# A helical minibinder for a DUF6036 domain-containing protein

Our target is a DUF6036 domain-containing protein from Pseudomonadota, or possibly one domain of it: MNRGQLQHVILEVGRRFDLETFYIIGSAAIFAAVSDLAPGELTATRDVDVIPLNDDPTLIDRIDFVLGEASDFDDEYGYYVQGASSRTPSYAPRSWQRRCIPVRVETYIGLCMEPHDLALSKLGAGREKDLDFVRAAFDLAVIDRDELLGRVADIDCPQDMRDRIEERIRALAK

We start from a minibinder of 67 residues: MSDEEAEEEFFRLAVELKRIMKELTDDSGERRDIKKRFYDLRRENPNDPEQAFKIIRDNLEYLRSLL

Predicted structure:
Amino acid sequence: MNRGQLQHVILEVGRRFDLETFYIIGSAAIFAAVSDLAPGELTATRDVDVIPLNDDPTLIDRIDFVLGEASDFDDEYGYYVQGASSRTPSYAPRSWQRRCIPVRVETYIGLCMEPHDLALSKLGAGREKDLDFVRAAFDLAVIDRDELLGRVADIDCPQDMRDRIEERIRALAK
Amino acid sequence: MSDEEAEEEFFRLAVELKRIMKELTDDSGERRDIKKRFYDLRRENPNDPEQAFKIIRDNLEYLRSLL
């Protein structure tokens, strides 16, 4: 994906659901901070995770139905929207909402997860594809080792998981 | 049946399918394949939503029987 496709999703979510402002999380949020990327780990995503400000389960399900995986939208464009609740960003540091990067399209605003909070969420998940994403973000200097380490204490998880996240940061930042 | 009523019924069935799929399998590829068949049935019956509903309901009943 690219920034233009992120902007298209912001427009479609805003128009179809009459949502002026909403959060963007997951890999697609990176396009708020970077543009003109070559194809690779940072551009491999095909979904945009959207959290409406009103954490209404019916609205989340409707977003999935209209714009989601296997929908007519997905069939036409080759990317799709996934509705998510405010509790979905696992391992996101406290106050991640306040650090979001706004992307405006017409009157609509996608509040995109900041690259360090996004990276910490992926470091917590720890799948090979998540670590590949974080490695690519380090290679492009989109994230800083000391900034990541400073936010680990703000993650609501067991201490052994914080220790694993720090280990992963140090291994990938080398 | 109106287009609006058909859309609401498809939405209801899609929500039910999502719940069943989460209980049937943890594999994201299997979930995508099942979901795609659901949406293909809708696309294959654009002028007869009641026929699509019958087929989808029969498939949901079968999937529930696997639980």

The site is a largely acidic surface. The target's helices contribute T58, D61, R62, D64, F65, D72 and D74, and a loop supplies E69, A70 and S71. Binder helix 1 covers the stretch from D61 to F65, while helix 2 faces the loop and the aspartates beyond it. Every structure and binding effect here is computed, and none is measured. We compare each mutant with the baseline, meaning the best design up to that point.

## The glutamates of helix 1

We begin with E8->K in the binder, which is predicted to weaken binding sharply. E8 forms a salt bridge with the target's R62, and with lysine there the binder has no reliable placement. Reversing the charge presumably turns an attraction into a repulsion.

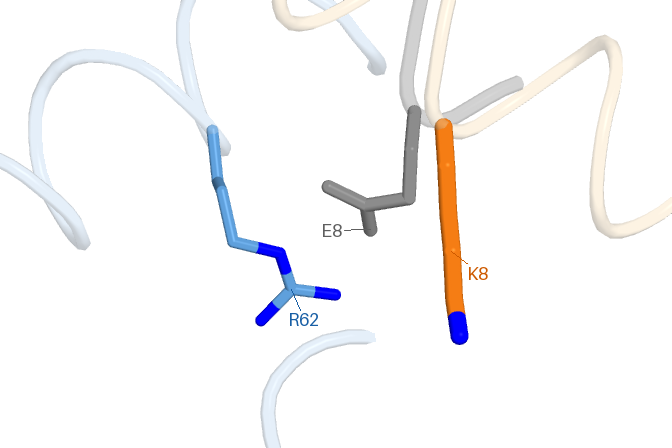
E8->K beside target R62, with the old side chain in gray, the new one in orange and target residues in blue. Each close-up shows one of several predicted models, with close polar atoms joined by dashes; the text counts only contacts that most of the models share.

With E8->D, the modelled interface deteriorates, though less severely. Aspartate keeps both the negative charge and the salt bridge to R62. It is one methylene shorter and less suited to a helix, so reach or helix stability may explain the difference.

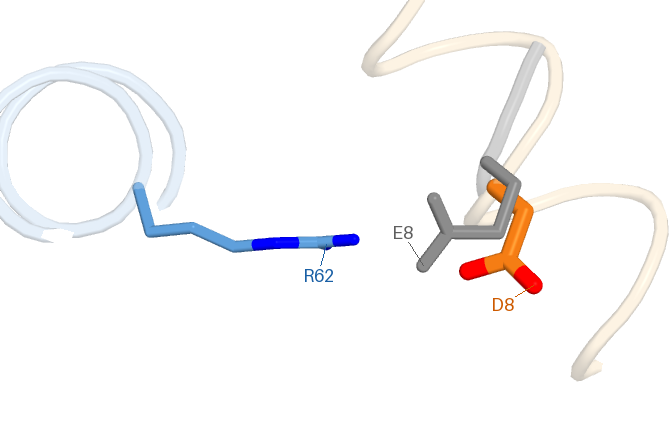
E8->D and the target's R62.

Next door, E7->K is computed to be unfavorable. The binder's E7 rests against the target's F65, and the lysine mutant's position on the target is uncertain. No salt bridge to the target is at stake, so the cause is unclear, although a positive charge near the start of a helix can destabilize it. The starting design remains our baseline.

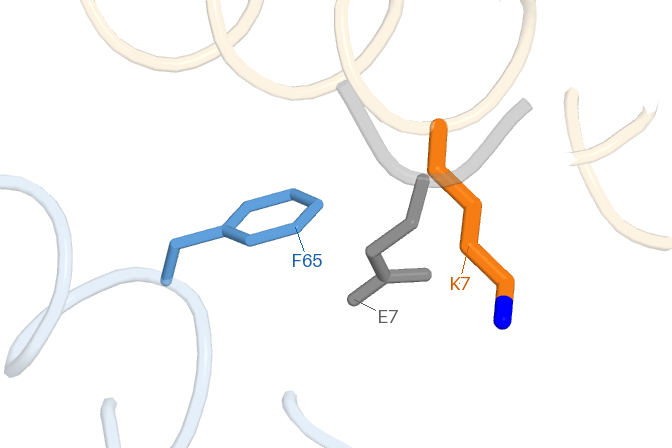
E7->K next to the target's F65.

## Helix 2, helix 3 and the F65 patch

On helix 2, R43->M is predicted to weaken binding. The arginine hydrogen-bonds to the backbone of the target's A70 and S71 and forms a salt bridge with D72. Methionine is long but uncharged, and it holds no lasting contact. The binder's K35 also trades its salt bridge with target E69 for a hydrogen bond to that residue's backbone. This polar corner seems to need arginine's charged tip.

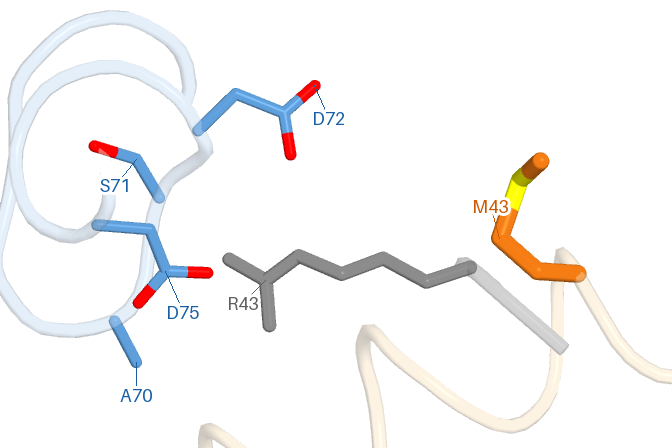
R43->M with target residues A70, S71, D72 and D75.

Over on helix 3, L60->I is predicted to strengthen binding. Neither side chain has a persistent contact with the target, but the interface shifts. The binder's F38 now meets target F65, while R43 gives up its backbone hydrogen bonds to A70 and S71 and keeps D72. Isoleucine branches closer to the backbone and may alter how the binder's helices sit together. This mutant becomes the baseline.

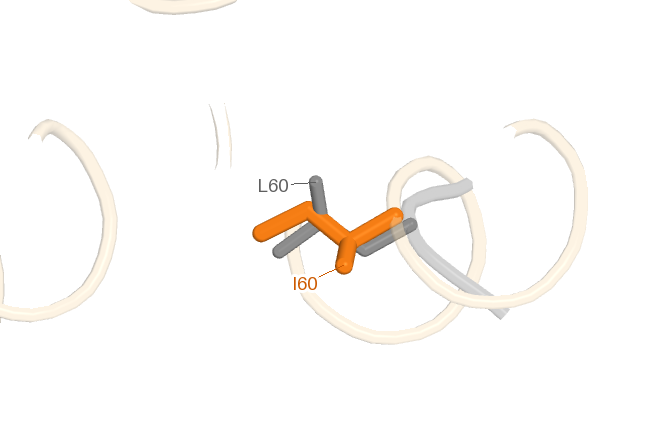
L60->I, with no target residue close enough to be drawn.

Back on helix 1, the modelled interface deteriorates with F10->T. Threonine still touches the target's F65, as phenylalanine does, but other contacts slip: binder F11 leaves target T58, F38 leaves F65, and Y39 leaves S71. A new salt bridge from binder R43 to target D75 does not make up for the change. The large ring probably supports the packing around it, which a small polar side chain would struggle to do.

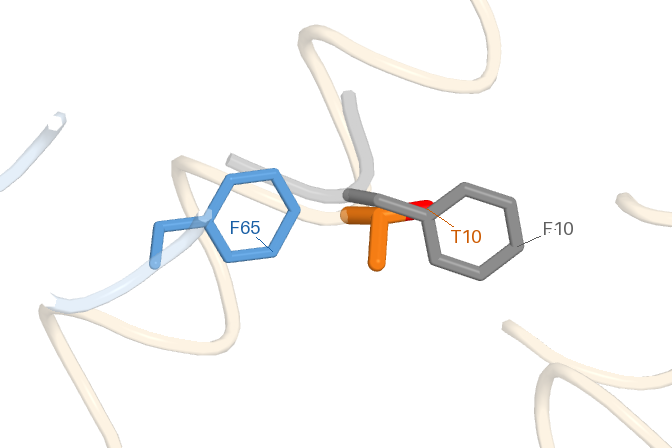
F10->T against the target's F65.

## The salt bridges to D72 and R62

The substitution R43->Q is computed to be strongly unfavorable. In this baseline the arginine's contact is its salt bridge with target D72, and with glutamine the binder finds no well-defined pose. Glutamine can donate hydrogen bonds, but it is shorter and neutral, which suggests that polarity alone is insufficient here.

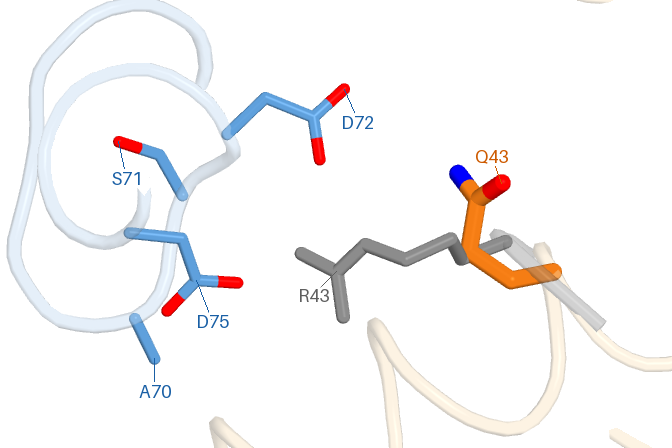
R43->Q near the target's A70, S71, D72 and D75.

For E8->R, the prediction is much weaker binding. The salt bridge with target R62 disappears, the new arginine finds no stable partner, and binder F11 loses touch with target T58. Together with the lysine mutant, this argues that a positive charge opposite R62 is costly, even on a surface that is acidic overall.

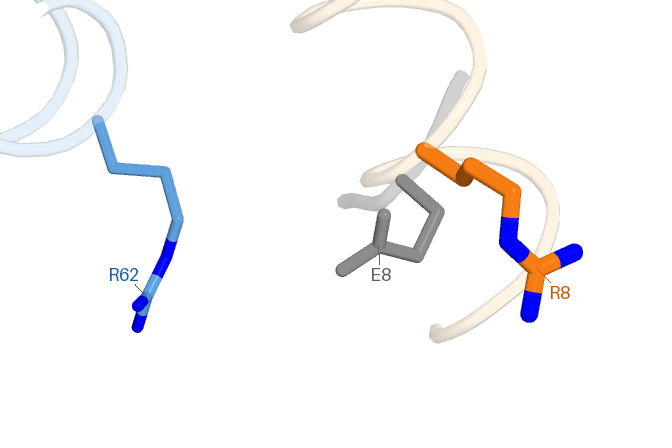
E8->R opposite the target's R62.

When we make R42->H on helix 2, the modelled interface deteriorates badly. In the baseline, R42 joins R43 in pairing with the target's D72, whereas the histidine mutant cannot be placed with any certainty. Histidine is shorter and mostly uncharged at neutral pH, so it probably cannot sustain that pairing. Our baseline still carries L60->I alone.

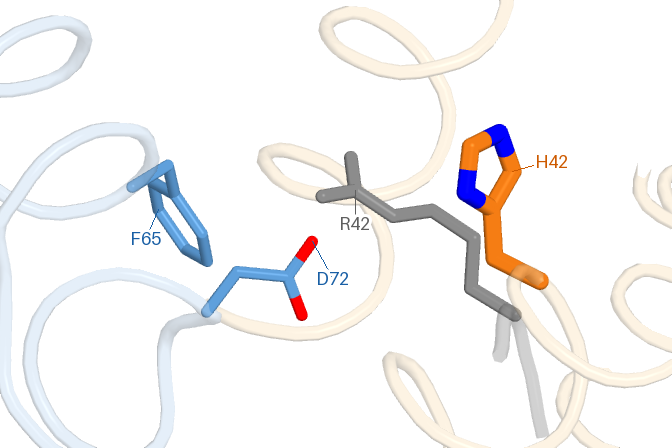
R42->H with target residues F65 and D72.

## Behind and beside the F65 patch

The double mutant L41->I/D58->E, on binder helices 2 and 3, is computed to be favorable. Neither position engages the target consistently before or after, so the contacts offer no explanation. Both substitutions are conservative, and they may act through the binder's own fold. Since they arrive together, we cannot credit either one, and both pass into the baseline.

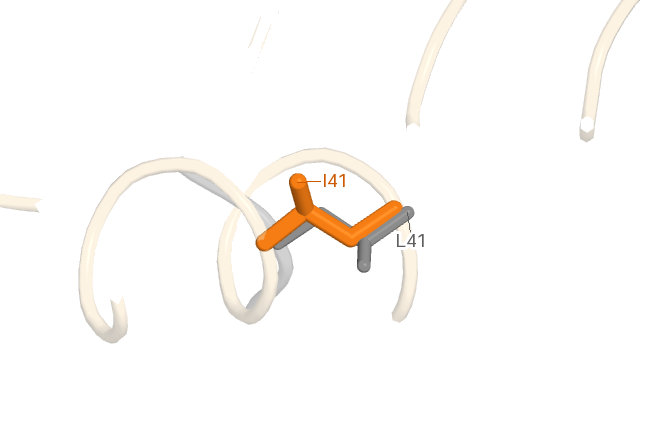
L41->I, with no target residue within drawing range.

With A14->S on helix 1, the modelled interface improves. Alanine lies against the target's F65, and serine does the same. It adds a hydroxyl while staying small enough for a position next to the ring, but no new hydrogen bond to the target appears, so the source of the gain is unresolved. We carry S14 forward.

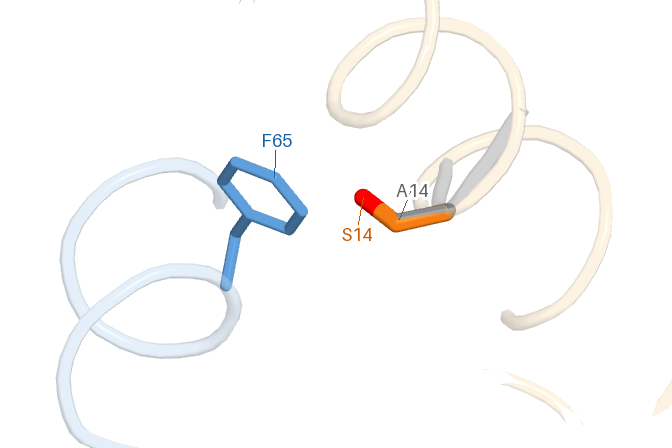
A14->S beside the target's F65.

E7->W is predicted to weaken binding considerably. Tryptophan touches target F65 just as glutamate does, so the contacts alone do not account for the drop. Its bulk may fit poorly at this edge. Lysine and tryptophan also both remove a negative charge near the start of helix 1, which could be a shared cause.

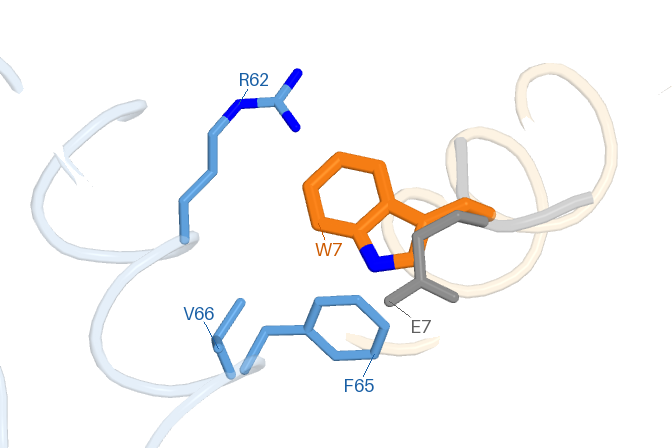
E7->W among the target's R62, F65 and V66.

## Along helices 2 and 1

In helix 2, K35->P is computed to be highly unfavorable. Lysine forms a salt bridge with the target's E69, while proline makes no sustained contact. Binder R32 also comes away from E69, and even its release from the like-charged target R46 does not compensate. Proline lacks the backbone NH that a helix needs, so local distortion probably adds to the loss of charge.

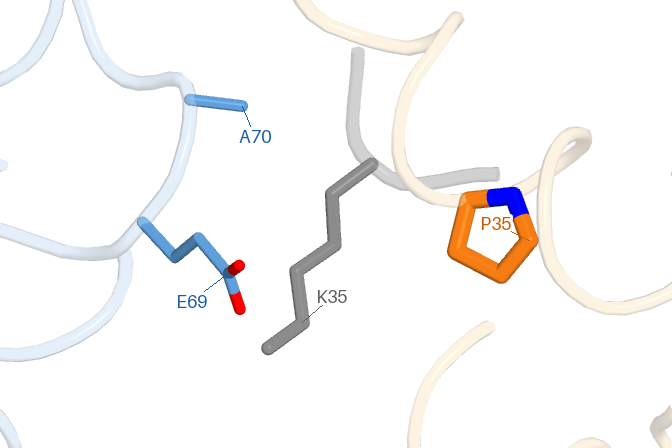
K35->P by the target's E69 and A70.

The modelled interface deteriorates steeply with R43->F. The salt bridge to target D72 is gone, and the ring settles against nothing on the target. Methionine, glutamine and phenylalanine differ in shape and polarity, yet all are neutral and all fall short of arginine. The missing positive charge is the simplest inference.

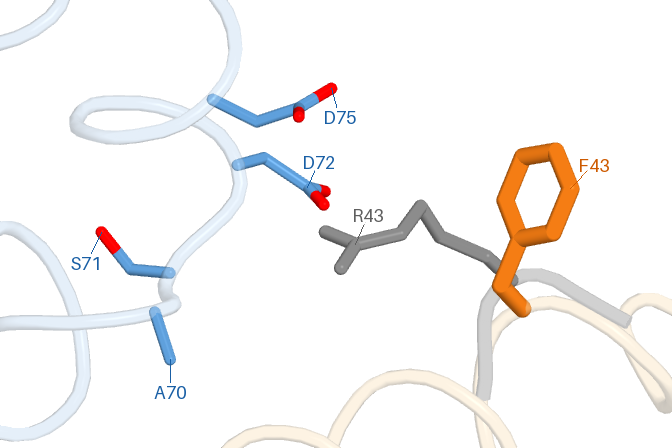
R43->F alongside target residues A70, S71, D72 and D75.

On helix 1, F11->L brings a large predicted loss of binding. The phenylalanine spans the target's T58, D61, R62 and F65, and with leucine the binding arrangement becomes uncertain. Leucine is still hydrophobic, so what is missing is probably the broad, flat ring that covers this patch.

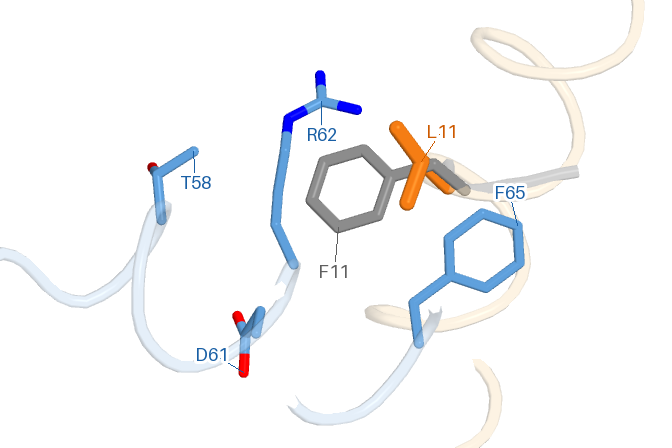
F11->L, laid onto the earlier design's pose, with target residues T58, D61, R62 and F65.

On helix 2, R31->Q is predicted to strengthen binding. Neither the arginine nor the glutamine has a regular partner on the target, so the contacts leave this result unexplained. Removing a charge next to the binder's own R32 and K35 might ease repulsion within the helix. Q31 joins the baseline.

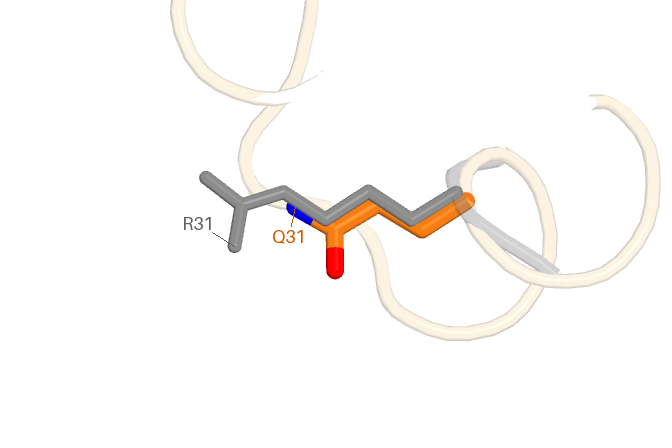
R31->Q, with no target residue near enough to show.

## The whole interface

The best design overall carries A14->S/R31->Q/L41->I/D58->E/L60->I: MSDEEAEEEFFRLSVELKRIMKELTDDSGEQRDIKKRFYDIRRENPNDPEQAFKIIRENIEYLRSLL

It is predicted to bind much more strongly than the starting design, and its interface is modelled with confidence. Of the substituted residues, only S14 is in steady contact with the target.

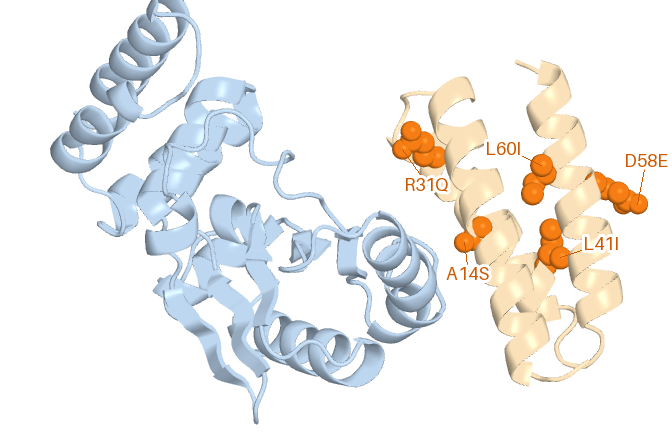
The final complex, with the target in pale blue, the binder in pale orange and the side chains that differ from the start as orange spheres.

So what does this target want from a binder? The predictions favor an aromatic center built around the target's F65. Binder F11 covers it along with T58, D61 and R62, while F10 and F38 add their rings and E7 and a small residue at 14, preferably serine over alanine, line the edge. Binder Y39 hydrogen-bonds to the backbone of F65 and lies against A70 and S71, and V15 meets D61, although neither binder residue is varied here.

Around that center, the predictions favor charges matched to their local partners. Binder position 8 calls for glutamate opposite R62. Arginines at 42 and 43 suit D72, and lysine at 35 suits E69, with R32 alongside. K18, also untested, pairs with the target's D61 and D64.

The computed outcomes argue against a positive or shortened side chain at binder position 8, lysine or tryptophan at 7, smaller replacements for the rings at 10 and 11, neutral residues at 42 or 43, and proline at 35. They favor keeping the charged and aromatic contacts intact and seeking gains through modest substitutions beside and behind them.